# Shaping a minibinder for an AraC-type domain

How does a small protein grip a surface that mixes positively charged arginines, polar histidines and the exposed backbone of glycine-rich loops? Such groups are comfortable in water, and a binder must compensate for the water it displaces. The target is an AraC-type arabinose-binding/dimerisation domain-containing protein from Streptosporangiaceae, and its partner is an 80-residue minibinder. All structures and binding outcomes here are computed predictions, not laboratory measurements.

Target sequence: MTVVRAGSRWRDHRPAWSDLTAAGIFRMPAAGGHFDRHHHDCAEYWLIINGQATVWSGGHTYHVGPGDLLCTPTGDEHDILAVHSPLLGFFFEGPLPPGGRPGHLHTSPEQAAGHAVPLLPLPTDFTGSHHLA

Starting binder: MKKKYKFSEEVLDKVRDVIRSLEEKGYDIDYVELSVYKAEDWAIGEFDFDDHVVVVMYFYDKNGKFVPANLQLFDKEAVQ

Each round mutates the template, meaning the best design so far.

## Round 1: K14→R and Y58→F

What follows from K14→R in helix 1 and Y58→F in strand 2? Predicted affinity is lower. In the template, K14 grazes target P102, while Y58 rests against target P109 and A112. The variant cannot be placed reliably, so contacts do not explain the loss.

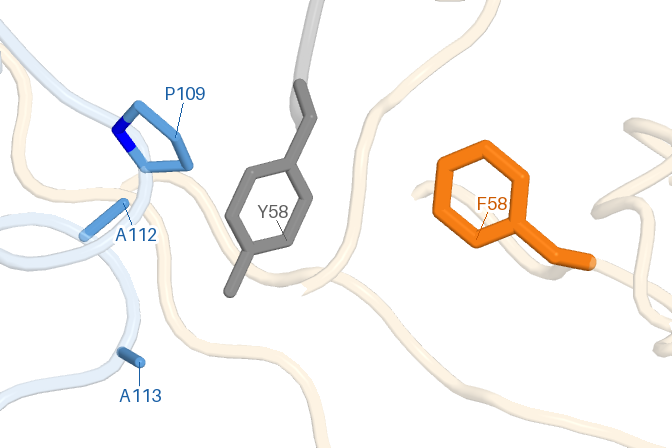
Y58→F overlaid on the template's pose, with the old side chain gray, the new one orange and target P109, A112 and A113 blue. Throughout, dashed lines are the polar contacts of just the one model drawn; some don't hold up in repeat predictions, and the text doesn't count them.

## Round 2: K25→I and Y58→F

How does Y58→F fare alongside K25→I in helix 1? The pair is expected to hurt. K25 lies near the like charge of target R101, but also hydrogen-bonds to the target's G99 backbone. Isoleucine's side chain can do neither, though the variant's uncertain pose leaves the cause open.

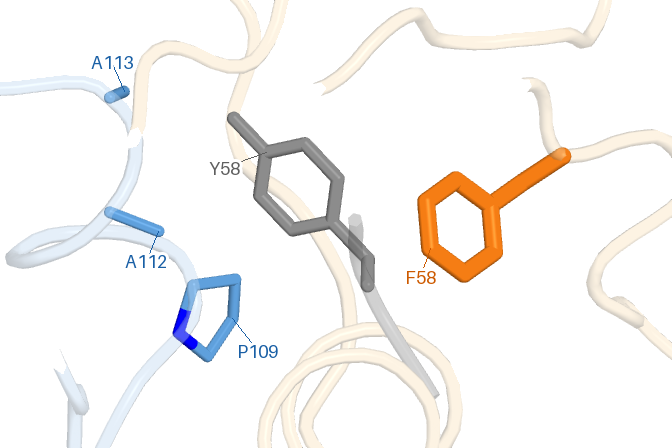
Y58→F overlaid on the template's pose, near target P109, A112 and A113.

## Round 3: V56→T and Y58→N

What if strand 2 becomes more polar through V56→T and Y58→N? This is predicted to be tolerated, and the template stays. Position 56 loosens against target A112, and 58 against P109 and A112, while binder F47 gains contact with target R9. Tyrosine is apparently not indispensable at 58.

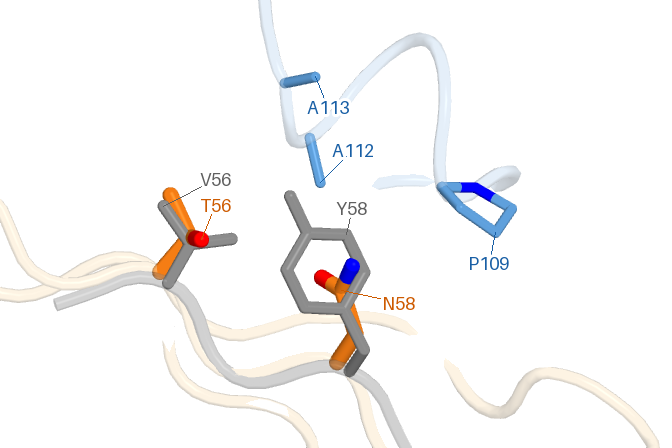
V56→T and Y58→N beside target P109, A112 and A113.

## Round 4: Y37→V

Does Y37→V in strand 1 matter? Predicted affinity is about the same, and the mutation is not kept. Tyrosine only brushes target A113 and valine makes no lasting contact, suggesting a peripheral position.

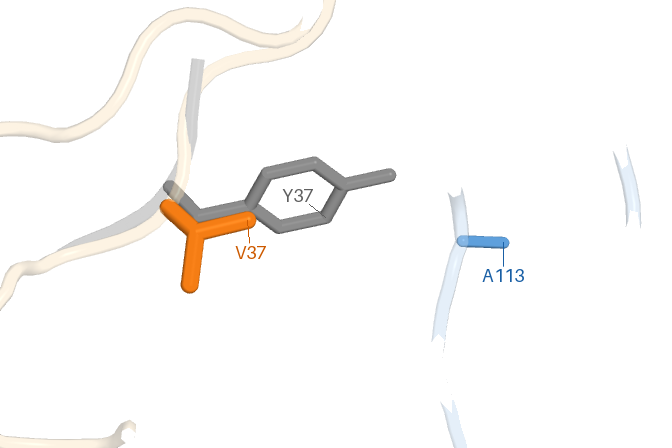
Y37→V near target A113.

## Round 5: E46→T and Y58→F

What happens when the loop mutation E46→T accompanies Y58→F? The variant is predicted to bind more weakly. E46 pairs backbone to backbone with target I25, but no dependable pose shows what threonine does. Y58→F is now suspect, although it has not been tested alone.

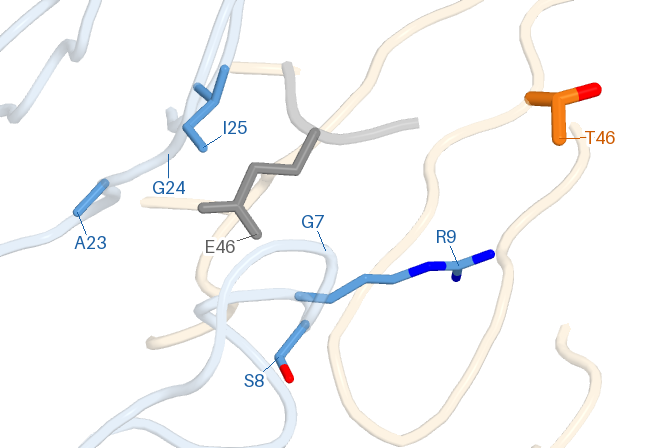
E46→T overlaid on the template's pose, near target G7, S8, R9 and I25.

## Round 6: W42→V and E46→M

How does the loop between strands 1 and 2 take W42→V and E46→M? Together they are predicted to be damaging. W42 lies against target H34, D36 and A113, a span that valine is probably too small to cover. However, the new pose is uncertain, and losing glutamate at 46 may also contribute.

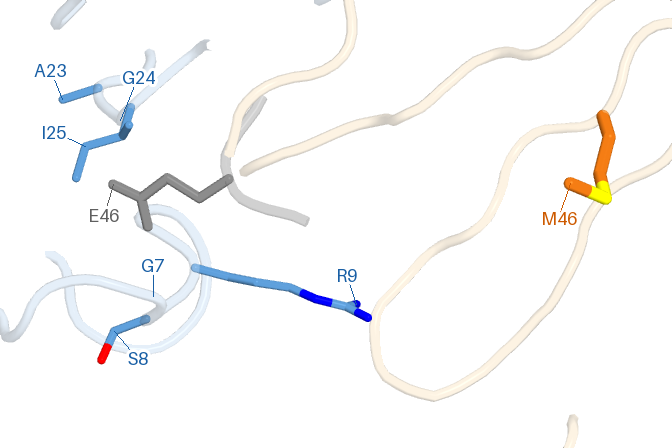
E46→M overlaid on the template's pose, near target R9, G24 and I25.

## Round 7: I44→R

What does a positive charge from I44→R do in this loop? Predicted binding is essentially unchanged, so isoleucine stays. Contact with target H104 gives way to a bond between the backbones of binder R44 and target R27, perhaps an even trade.

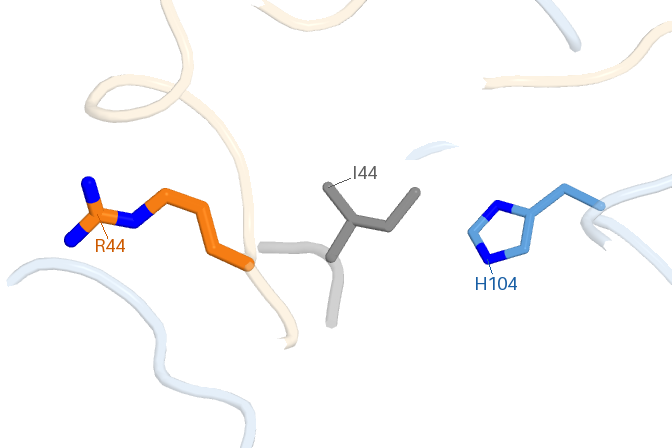
I44→R beside target H104.

## Round 8: F47→Q and A69→S

What comes of F47→Q in the loop and A69→S in strand 3? Predicted affinity is higher, and both enter the template. F47 has no stable partner, whereas glutamine lightly meets target I25. Alanine's packing and backbone pairing with target H106 give way to a hydrogen bond from serine, and the backbone of binder P68 gains a bond to target R101. Polar groups plausibly suit these polar surroundings, but neither mutation can be credited alone.

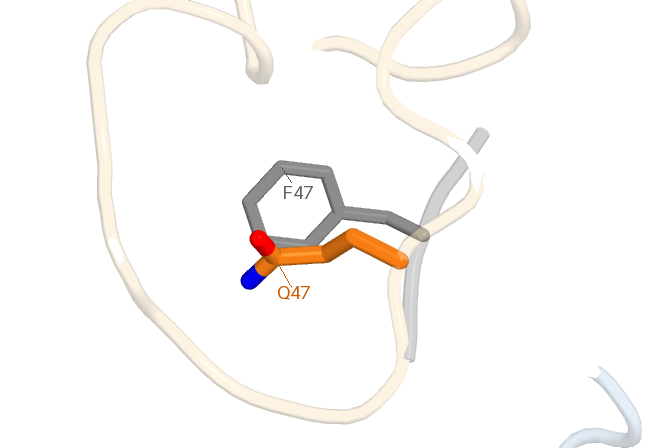
F47→Q, with no target residue close enough to be drawn.

## Round 9: A43→S and E46→K

How do the loop mutations A43→S and E46→K affect the new template? They are expected to hurt. Serine keeps alanine's contacts with target H34 and F35 and bonds to the R27 backbone, but loses M28. Lysine gives up the backbone pairing with target I25 and skims G7, R9 and I25. That lost bond, or positive charge near target R9, may outweigh the gains.

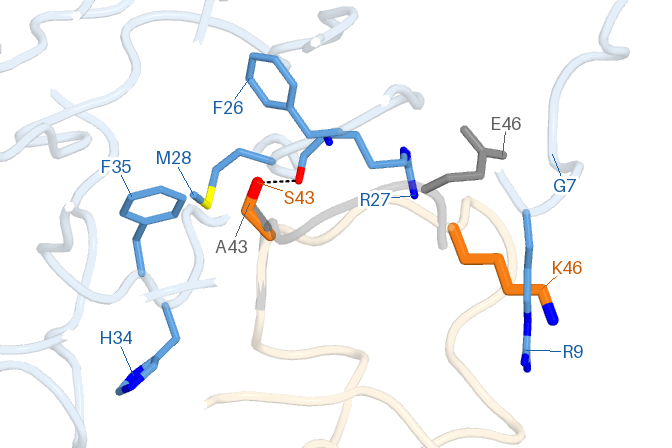
A43→S and E46→K among target R9, R27, M28, H34 and F35.

## Round 10: F49→Y and L71→Q

What is the effect of F49→Y in the loop with L71→Q in strand 3? Both together are predicted to be tolerated, without being adopted. Either ring at 49 leans on target R27. Glutamine preserves leucine's contacts with target H104 and H106 and adds hydrogen bonds to D36 and H104. Losses elsewhere may cancel this, as binder A43 leaves target M28 and binder E46 loses its bond to target I25.

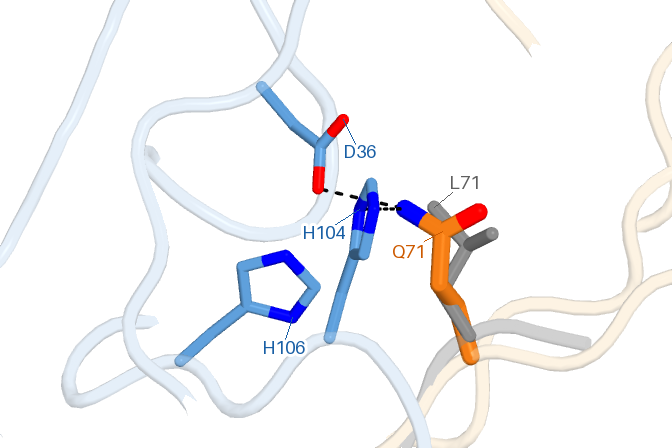
L71→Q with target D36, H104 and H106.

## Round 11: W42→H and Y58→V

What happens with smaller side chains, W42→H and Y58→V? Weaker binding is predicted. Histidine only grazes target H34 and D36, where tryptophan sits snugly, and valine loses target P109 and scarcely reaches A112. New contacts, including binder Q47 with target S8, seem insufficient to repay loosening both patches.

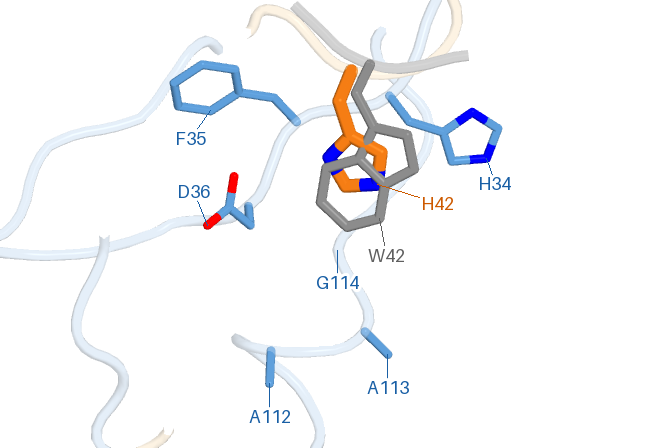
W42→H near target H34, D36, A112 and A113.

## Round 12: A43→G and V56→L

How does the binder respond to A43→G and V56→L? Predicted affinity is lower, with no trustworthy pose. A43 nestles against target M28 and F35, and V56 against A112. Glycine removes a methyl group and adds flexibility, while leucine adds bulk; either could be responsible.

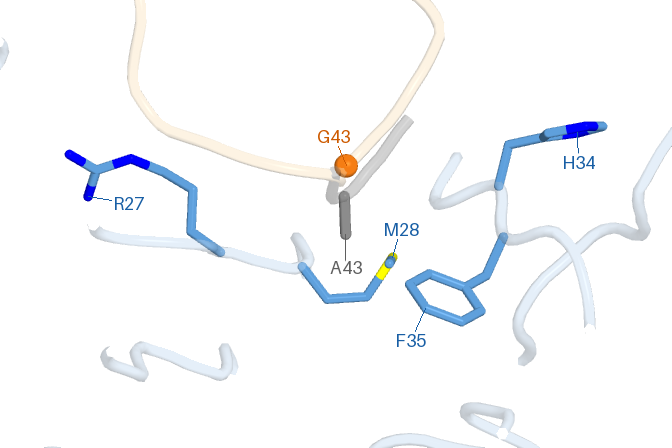
A43→G beside target R27, M28, H34 and F35.

## Round 13: A43→L and N70→H

What about A43→L, together with N70→H in strand 3? The combination is predicted to be damaging. N70 only skirts target P102, G103 and H104 in the template, and the variant's contacts cannot be read reliably. Leucine may overfill alanine's niche by target F35, but every replacement of A43 has come with a second mutation.

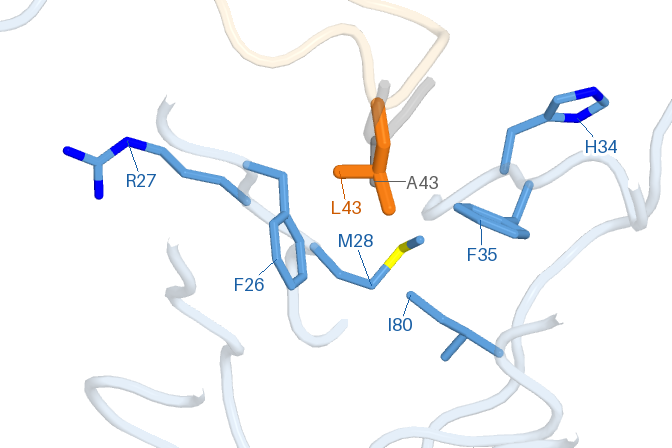
A43→L among target F26, M28, H34 and F35.

## Round 14: P68→E

What does P68→E do in strand 3? The variant is predicted to bind more tightly and becomes the template. Proline bonds to target R101 through its backbone, whereas glutamate forms a salt bridge with it. Helix 1 also changes its hold: binder V18 and S21 replace L22 against that arginine, and binder K25 releases target G99. This mutation stands alone, so it earns the credit, probably through charge pairing.

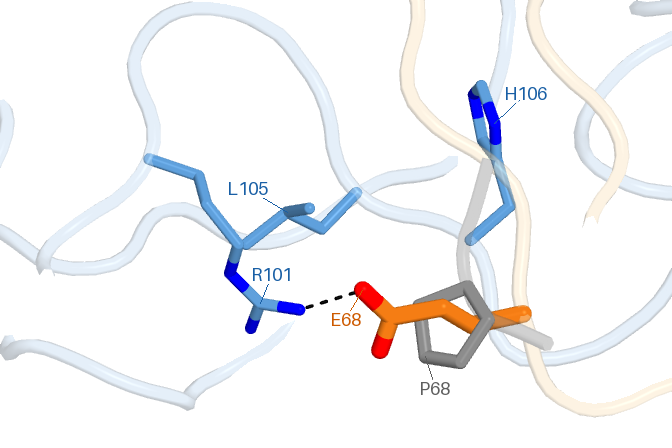
P68→E with target R101, L105 and H106.

## Round 15: W42→Y and F66→L

Where do W42→Y and F66→L, in separate loops, lead? Predicted affinity is lower. Tyrosine retains tryptophan's contacts with target H34 and D36. Leucine covers target S108 and P109 but misses T107, which phenylalanine reaches. The smaller footprint may explain the decline, though binder S21 also loses target R101.

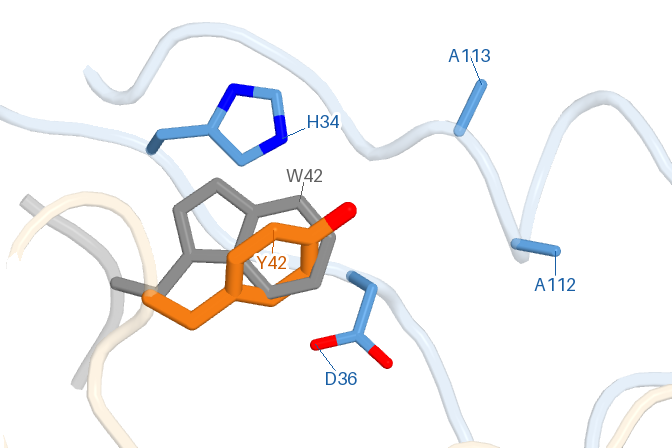
W42→Y near target H34, D36, A112 and A113.

## Round 16: D41→R and W42→Y

And if W42→Y comes with its loop neighbor D41→R? This pair is expected to help, and both are carried forward. D41 hardly meets target H34 in the template, while the longer arginine hydrogen-bonds to H34 and the A113 backbone. Tyrosine gives up packing against target H34, stays against D36 and bonds to the A112 backbone. Both side chains can donate hydrogen bonds to exposed carbonyls, a plausible source of the gain. The contrast with round 15 shows that the accompanying mutation matters.

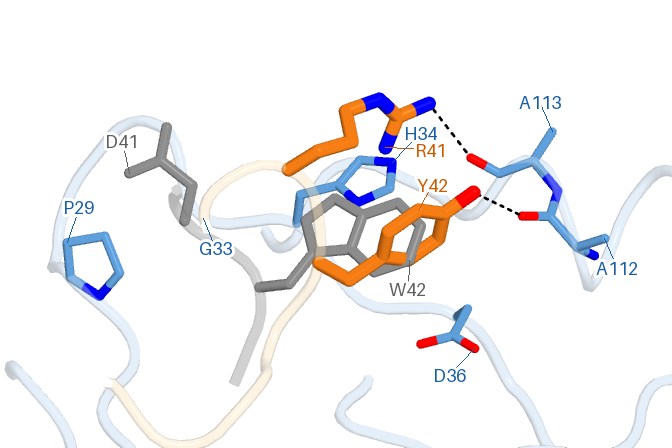
D41→R and W42→Y with target H34, D36, A112 and A113.

## Round 17: I44→V and H52→S

What results from I44→V in the loop and H52→S in strand 2? Tighter binding is predicted, and the template takes both. Position 44 remains a glancing contact near target H104. Histidine rests on target R9, whereas serine hydrogen-bonds to both R9 and R11, its small hydroxyl apparently suiting these donors. Binder D51 loses a salt bridge to target R9, but the backbone of binder A43 gains a bond to target H104. The mutations' shares cannot be separated.

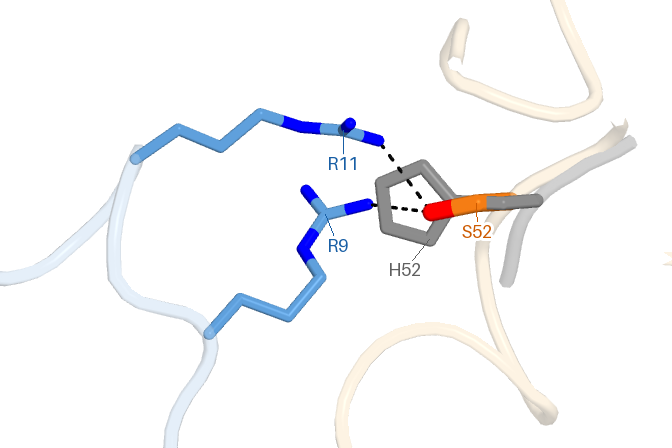
H52→S beside target R9 and R11.

## Round 18: F66→S and L71→H

How do F66→S and L71→H fare? Predicted affinity is far lower, and the template stays. Of target T107, S108 and P109, serine holds only P109. Histidine retains leucine's contacts with target H104 and H106, reaches D36 and adds a hydrogen bond to H104. Losing the ring at 66 is the likelier cause, consistent with round 15, though neither round isolates it.

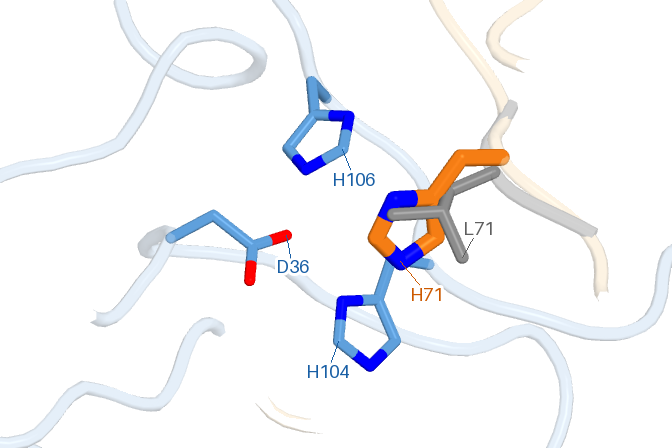
L71→H with target D36, H104 and H106.

## The resulting design

The best design comes from round 17 and is predicted to bind far more tightly than the start, with a confidently modelled interface. It carries D41→R, W42→Y, I44→V, F47→Q, H52→S, P68→E and A69→S.

Final binder: MKKKYKFSEEVLDKVRDVIRSLEEKGYDIDYVELSVYKAERYAVGEQDFDDSVVVVMYFYDKNGKFVESNLQLFDKEAVQ

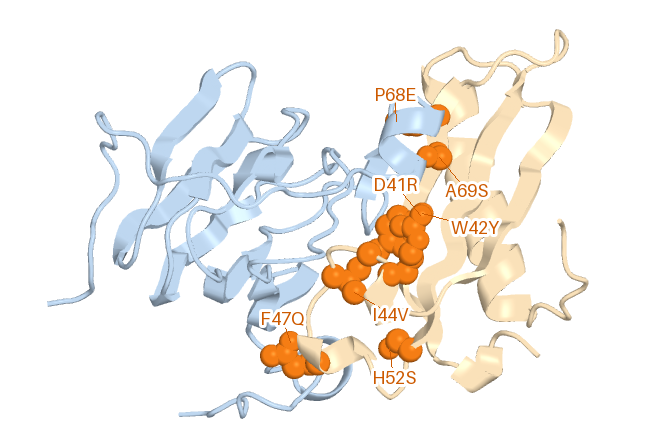
The final complex, with the target pale blue, the binder pale orange and side chains that differ from the start as orange spheres.

## What this target wants

The predictions favor a strand paired with the target's backbone, here binder S69 with target H106 and binder L71 with target H104. Around it, they favor acids and hydroxyls facing arginines. Binder E68 with target R101 has the clearest support, while binder D48, S52 and D75 engage target R9 and R11.

In the binder's loop, the favored arrangement has hydrogen-bond donors at 41 and 42 reaching the target's A113 and A112 backbone, and a compact alanine at 43 against target F35. Glutamate at 46 pairs with target I25 and R27, and glutamine at 47 bonds to the target's A6 and I25 backbone. At binder position 66, an aromatic ring spans target T107 to P109.

Mostly on the evidence of paired mutations, the predictions argue against shrinking binder F66, replacing A43 or E46, putting valine or histidine at 42, or putting phenylalanine or valine at 58. Positions 37 and 44 appear more forgiving. Extra hydrogen bonds are no guarantee of higher predicted affinity when existing contacts are lost along the way.